Minibinder variants against a PAS domain-containing protein

The target was a PAS domain-containing protein from Nitrospinaceae, and the sequence used may represent a single domain of it. The site lay mainly across its β-strands and the adjoining loops.

Target sequence: MIGPLIPNDTPKSPTPAIPTNASTNVIYADKDLNIQYMNPACEKTLKTLEQYLPVKVDEILGKSIDIFHQNPAHQRKILADHRNLPHQVITQLGPKKIYILVSVIYDNKQDYLGLRLSWSVVTEK

Starting 81-residue minibinder: SDNDTLAEKRRKLLAFAKKLQEKTDRGESVAEEVRKYGEKYFRYGKELPDEDVDNEEIVNGFFFVYRAMSEYRKKMEAAAQ

Predicted starting complex, target first:
Amino acid sequence: MIGPLIPNDTPKSPTPAIPTNASTNVIYADKDLNIQYMNPACEKTLKTLEQYLPVKVDEILGKSIDIFHQNPAHQRKILADHRNLPHQVITQLGPKKIYILVSVIYDNKQDYLGLRLSWSVVTEK
Amino acid sequence: SDNDTLAEKRRKLLAFAKKLQEKTDRGESVAEEVRKYGEKYFRYGKELPDEDVDNEEIVNGFFFVYRAMSEYRKKMEAAAQ
Repeated sequence: MIGPLIPNDTPKSPTPAIPTNASTNVIYADKDLNIQYMNPACEKTLKTLEQYLPVKVDEILGKSIDIFHQNPAHQRKILADHRNLPHQVITQLGPKKIYILVSVIYDNKQDYLGLRLSWSVVTEK
Repeated sequence: SDNDTLAEKRRKLLAFAKKLQEKTDRGESVAEEVRKYGEKYFRYGKELPDEDVDNEEIVNGFFFVYRAMSEYRKKMEAAAQ
């Protein structure tokens, strides 16, 4: 729903901590921003929100991360410039507020391998 | 082995990722290593442990191996058709 994040906003001191609870939802997106991995916590959480997704959870692998964004073109522009990363996003999925931290994954030669999306449901109602 | 400590599993994962990277850099196939050893050294199963989600080195190694294993499985599925 909500529009663009400030494109030039690359805060080095974002306050939101990555959740340290027992389960963290993790997605890996390849270099084309297609989803190739979801950990079991992610699958379980998304199943509770499946009615708000554009696809069934079993159909998410292979799809673009765009399915989670209201303004996909804006998000792709931010993520294409790795100087913006790590990048924090707060967004809405159905009745739930979702916190997402996007980080780059590198191979041993420091070449770009894809993105890690670490996300959680914020229990603010 | 299943008796490995978490530290040992991490070390083995990173060593395996390094070996695969070296073969890839030389233009060599990693298919045999993934077939023989992928599941053995990828003892995290199909999930990154919660303790490691913020460890950049482990995350990078995990997904490097994961991608290699996924590519191998896709090739084997295509060949079976």

All structures and binding outcomes here came from computation, and none was measured. At the start, binder helix 3 lay against target Y28, Y37, I105 and L113. Helix 2 met the backbone of target Y37, and helix 1 reached the target loop around N108. Each design was compared with the baseline, meaning the best sequence up to that point.

The first design made Y66->V in helix 3, where the tyrosine had rested on target Y37 and hydrogen-bonded to the Q36 backbone. The change was predicted to be deleterious. No reliable pose emerged, and in this background valine was probably too short to make up for those contacts.

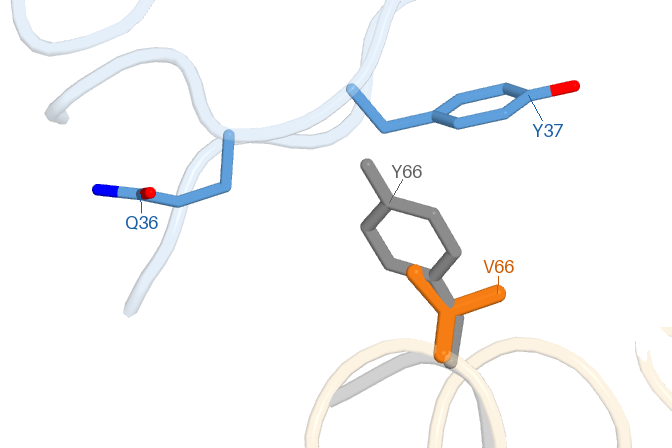
Y66->V overlaid on the baseline pose, with the old side chain gray, the new one orange and target Q36 and Y37 blue. In every panel, a dashed line is a polar contact in that particular model; the text follows the consensus of the predictions, so the two can differ.

D50->W replaced a helix 2 aspartate that only grazed target S23 and T24. It too was predicted to be deleterious. The binder could not be placed with confidence, perhaps because there was little room for an indole ring.

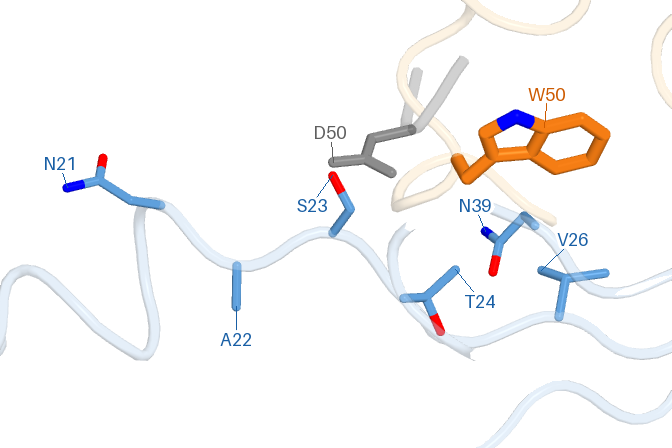
D50->W beside target S23, T24, V26 and N39.

E47->A shortened a helix 2 glutamate that lay against target P40. This was predicted to be beneficial and became the baseline. Alanine made no lasting contact, but the pose shifted: binder D50 now met target P40 and hydrogen-bonded to N39 and the A41 backbone, while helix 1 lost contacts with target N108 and K109. The benefit probably came indirectly, through the repositioned aspartate.

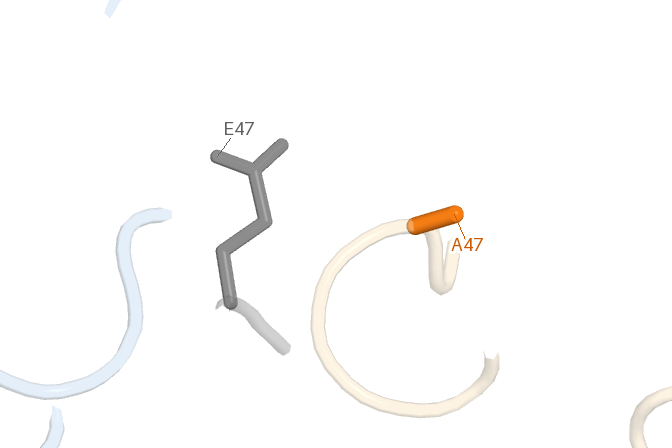
E47->A with the previous binder overlaid on the new pose and no target residue near enough to draw.

In helix 2, P49->W replaced a proline in light contact with target Y37 and P40. The predicted effect was strongly deleterious, and no dependable pose was found. Tryptophan may have been too large to fit beside the target strand.

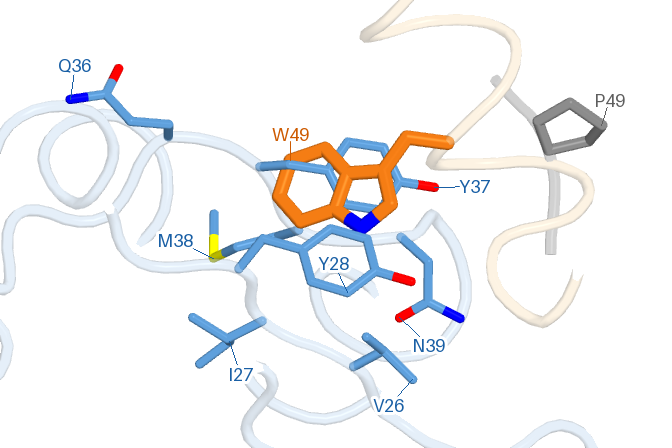
P49->W overlaid on the baseline pose, near target Y28, Y37 and N39.

F63->Y added a hydroxyl to the helix 3 ring seated on target Y28, A29, D30, I105 and L113. The design was predicted to be deleterious. Tyrosine kept only Y28 and I105, and the pose shifted, restoring binder Q21 to target N108 but pulling binder D50 from target N39 and P40. The largely nonpolar patch seemed to suit a hydroxyl poorly.

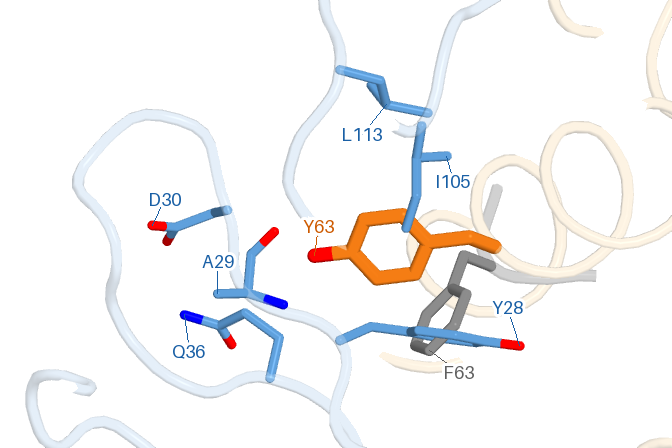
F63->Y near target Y28, I105 and L113, with the previous binder overlaid on the new pose.

Binder Q21, in helix 1, only brushed target N108, and the next design made Q21->Y. Prediction marked it as strongly deleterious, with no trustworthy pose. So faint a contact did not explain the loss, although the ring might have crowded the target loop.

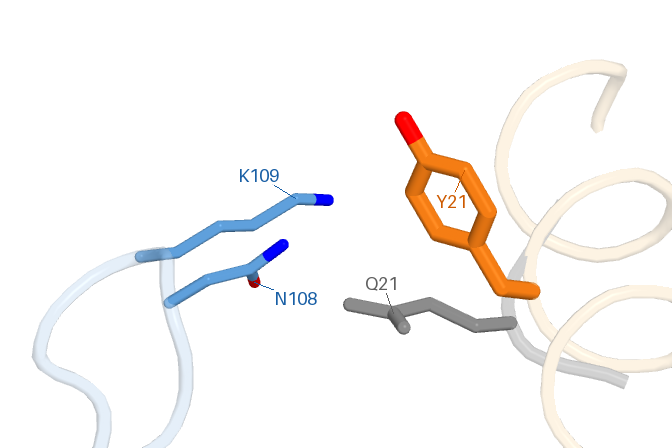
Q21->Y overlaid on the baseline pose, beside target N108 and K109.

D54->K reversed the charge of a binder loop residue that formed a salt bridge with target R116. This was predicted to be strongly deleterious. The pose became uncertain, plausibly because attraction to the arginine had turned into repulsion.

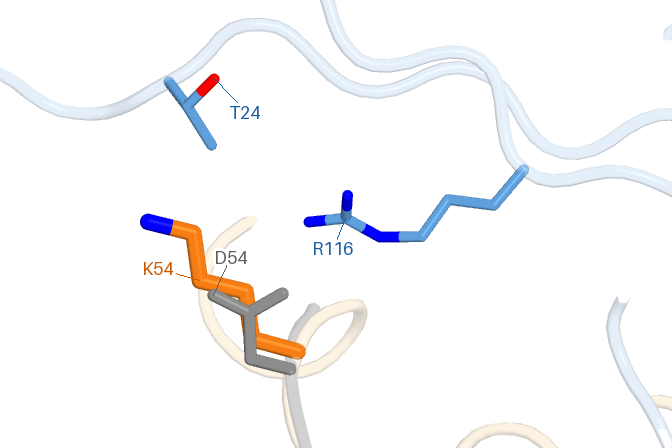
D54->K overlaid on the baseline pose, with target T24 and R116.

One design combined F42->W in helix 2 with Y66->V and R67->N in helix 3. Binder F42 had grazed target Q36, Y66 had packed against and hydrogen-bonded to target D30 and Q36, and R67 had sat near the like-charged target K31. Together the changes were predicted to be strongly beneficial, and all three joined E47->A in the baseline.

Binder W42 hydrogen-bonded to target Q36, and V66 leaned on the same glutamine. Binder N67 lay against target K31 and hydrogen-bonded to the L113 backbone, while binder K74 gained a salt bridge with target D32. Less repulsion and new polar contacts may have outweighed the loss of the tyrosine, which had been unfavorable alone, but no single change could be credited.

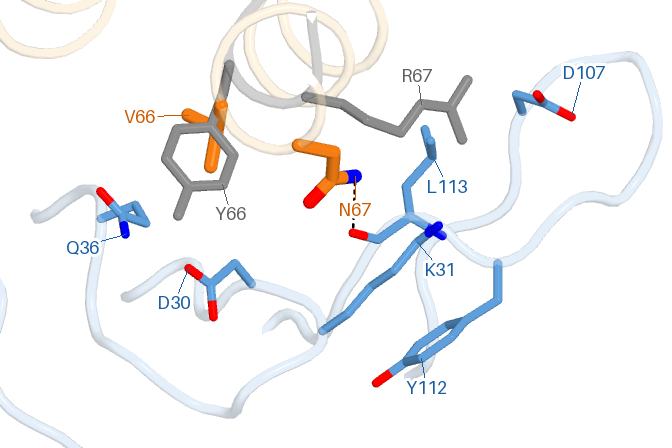
Y66->V and R67->N with target D30, K31, Q36 and L113.

P49->W, F62->W and K74->R came together. The proline had skimmed target Y37 and P40, while in helix 3 the phenylalanine covered target Q36 and Y37 and the lysine paired with target D32. The set was predicted to be strongly deleterious and gave no reliable pose. P49->W might have been enough, given its earlier result, so the other two could not be judged.

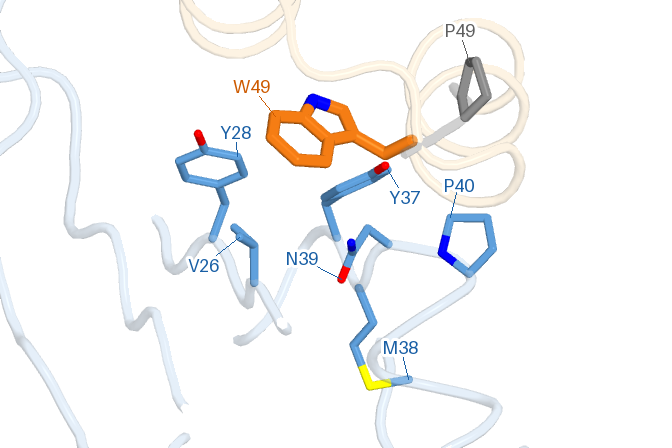
P49->W overlaid on the baseline pose, among target Y28, Y37 and P40.

Q21->N shortened the helix 1 amide that lightly touched target N108 and K109. It was predicted to be neutral and was not kept. Asparagine still grazed K109, and binder F64 gained contact with target D107 and L113. A small polar side chain appeared sufficient at this edge.

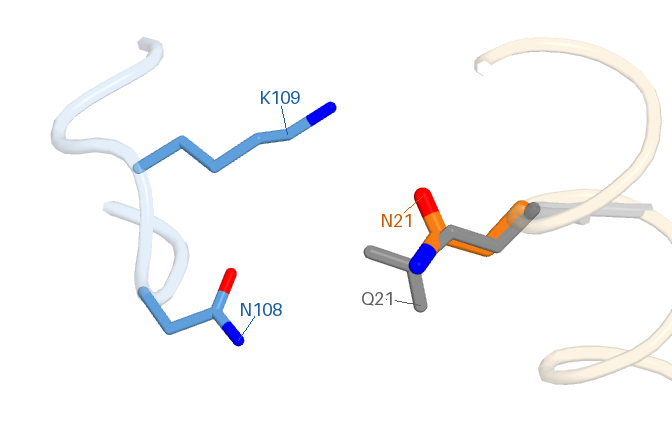
Q21->N beside target N108 and K109.

D50->A removed the carboxylate that sat against target P40 and A41 and hydrogen-bonded to N39 and the A41 backbone. The prediction was strongly deleterious. In a shifted pose, alanine touched target A22 instead, and the hydrogen bonds from binder W42 to target Q36 and binder L48 to target Y37 disappeared. The aspartate had probably anchored helix 2.

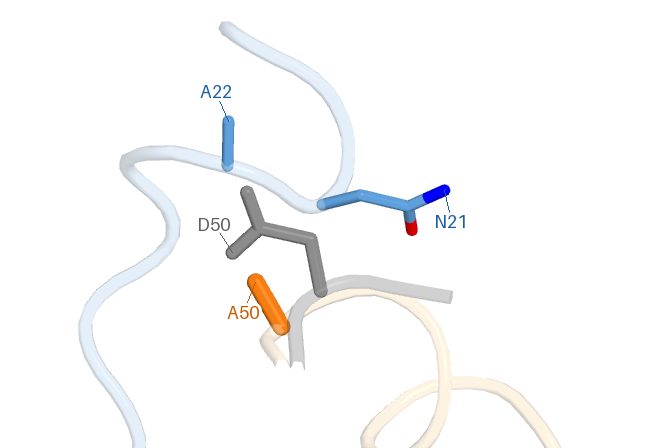
D50->A near target N21 and A22, with the previous binder overlaid on the new pose.

L48->I, P49->M and D50->K altered consecutive helix 2 residues. The leucine had held target Y37 through packing and a backbone hydrogen bond, the proline had brushed Y37 and P40, and the aspartate had engaged N39 through A41. This combination was predicted to be strongly deleterious. Isoleucine made no steady contact, methionine took over the backbone bond and lay on target Y28 and Y37, and lysine kept only P40. Loss of the aspartate was a likely cause, though not isolated here.

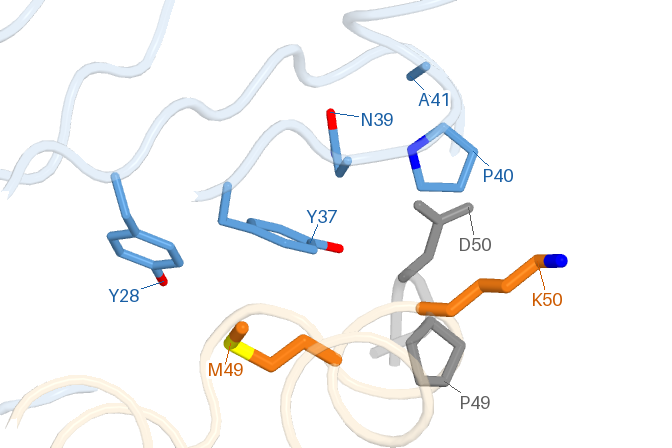
D50->K and P49->M with target Y28, Y37, N39 and P40.

Another design made D25->K, V53->Q and V66->A. Binder D25, in helix 1, had formed a salt bridge with target K109. The loop valine had contacted target V26, Y37 and N39, with a backbone hydrogen bond to Y28, and binder V66 had touched target Q36. The result was predicted to be strongly deleterious, with no credible pose. Charge repulsion, a polar group in a nonpolar contact and reduced packing could each have contributed.

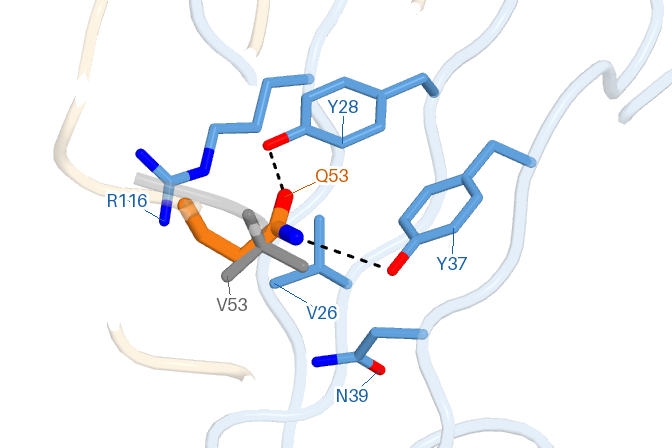
V53->Q among target V26, Y28, Y37 and N39.

F63->Y was then made on the current baseline, where the ring contacted target Y28, A29, I105, L113 and G114. Here it was predicted to be strongly deleterious. Tyrosine hydrogen-bonded to the target A29 backbone but stopped packing against A29 and G114. The new bond apparently did not repay the cost of burying a hydroxyl and disturbing the fit.

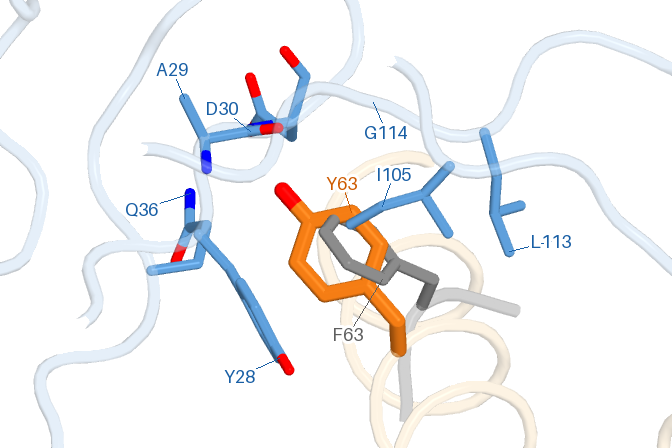
F63->Y with target Y28, A29, I105, L113 and G114.

N60->K lengthened a helix 3 residue that rested on target L113. Its predicted effect was neutral, and the baseline stood. Lysine kept that contact and hydrogen-bonded to target N108, a gain perhaps too exposed to water to matter.

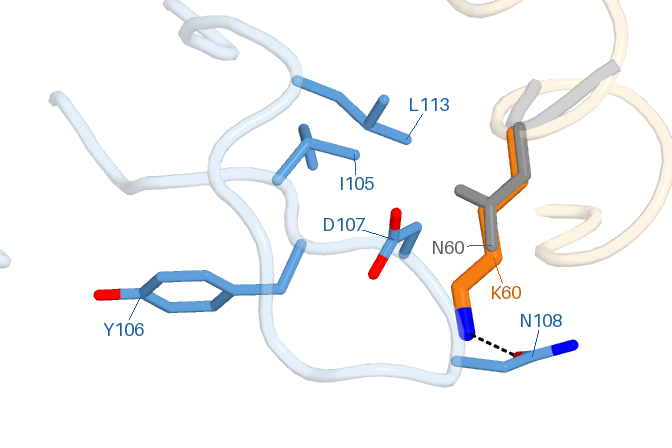
N60->K beside target D107, N108 and L113.

N60->R replaced the same asparagine on target L113. This was also predicted to be neutral and was not carried forward. Arginine lay along target D107 and L113 and hydrogen-bonded to N108 and the Y106 backbone. Immobilizing a long, flexible side chain may have offset the added contacts.

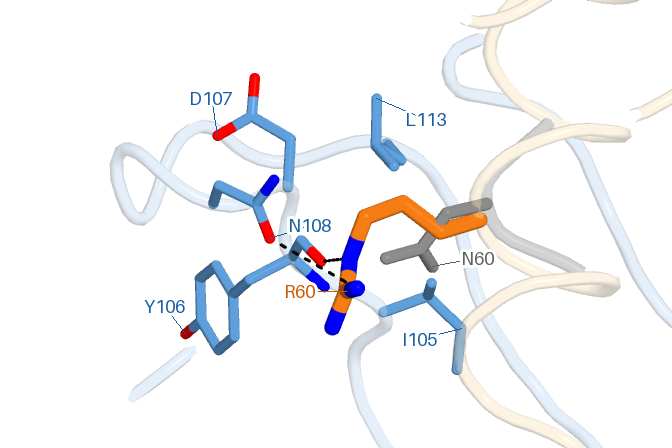
N60->R beside target Y106, D107, N108 and L113.

D50->E added one methylene to the aspartate held against target N39, P40 and A41. The change was predicted to be strongly deleterious. Glutamate kept the hydrogen bonds, but packing was lost between binder L48 and target Y37 and between binder F62 and target Q36. The contacts explained so large an effect only in part, but length seemed to matter as well as charge.

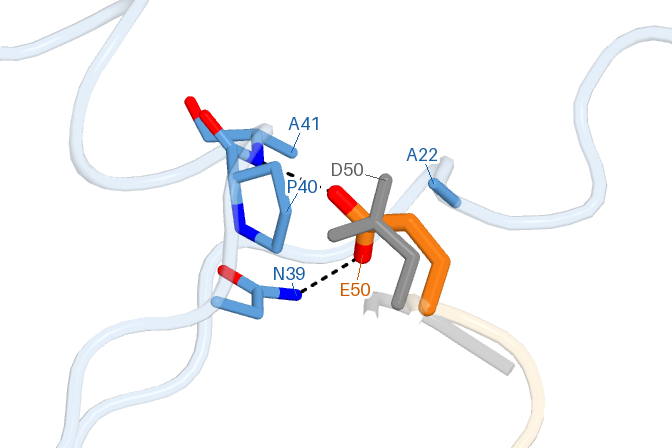
D50->E with target A22, N39, P40 and A41.

D50->S, V53->L and F62->I were combined. The aspartate had engaged target N39 through A41, the valine V26, Y28, Y37 and N39, and the phenylalanine Q36 and Y37. Prediction rated the set strongly deleterious and left the pose unresolved. Losing the aspartate was again a plausible cause, though the reshaped hydrophobic residues might also have fitted poorly.

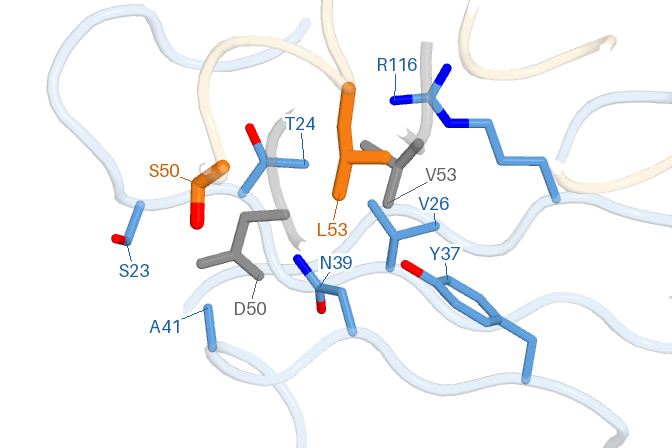
V53->L and D50->S near target V26, Y37, N39 and A41.

P49->L replaced the helix 2 proline that skimmed target Y37 and P40. It was predicted to be beneficial and entered the baseline. Leucine settled on target Y28 and Y37 and took over the backbone hydrogen bond to Y37 from binder L48. Binder W42 now bonded to the backbone of target Q36 and touched L61. Unlike proline, leucine has a backbone NH to donate, and it probably fitted where tryptophan could not. Methionine had made the same contacts, suggesting that its companion changes caused that design's decline.

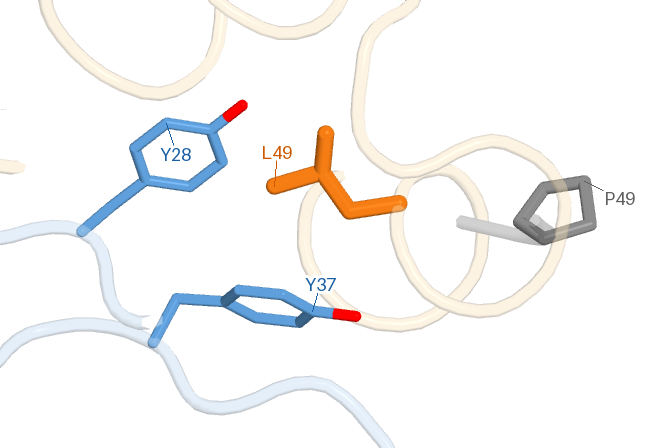
P49->L with target Y28 and Y37, with the previous binder overlaid on the new pose.

The best design overall carried F42->W, E47->A, P49->L, Y66->V and R67->N. Relative to the start, this set was predicted to be strongly beneficial, and the interface was modelled with confidence.

Final sequence: SDNDTLAEKRRKLLAFAKKLQEKTDRGESVAEEVRKYGEKYWRYGKALLDEDVDNEEIVNGFFFVVNAMSEYRKKMEAAAQ

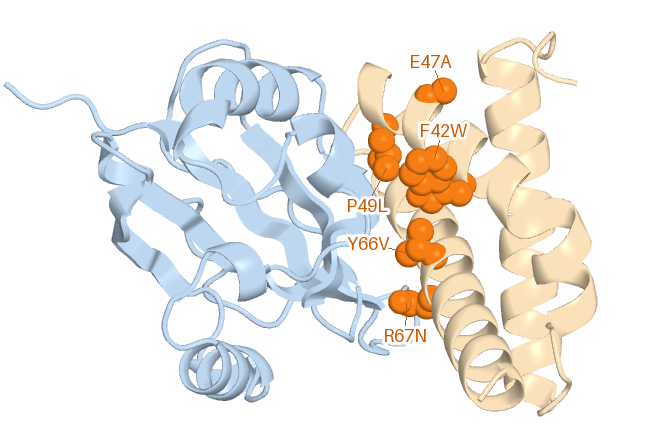
The final complex, with the target pale blue, the binder pale orange and side chains that differ from the start as orange spheres.

The predictions favored a hydrophobic center, with binder L49, V53, V59 and F62 gathered around target Y28 and Y37, and an unsubstituted phenylalanine at binder position 63 spanning target Y28, I105 and L113. Beside it, they favored aspartate at binder position 50, near target P40, a small residue at 47, and an acid at 54 facing target R116. Binder W42, V66 and N67 were favored as a group around target Q36 and K31. Salt bridges from binder D25 to target K109 and binder K74 to target D32 flanked the site, though neither residue was changed alone.

The predictions disfavored tryptophan at binder position 49, tyrosine at 21 or 63, lysine at 54 and every replacement tried at 50, even glutamate. Asparagine at 21 and long basic side chains at 60 were tolerated but brought no predicted gain in binding.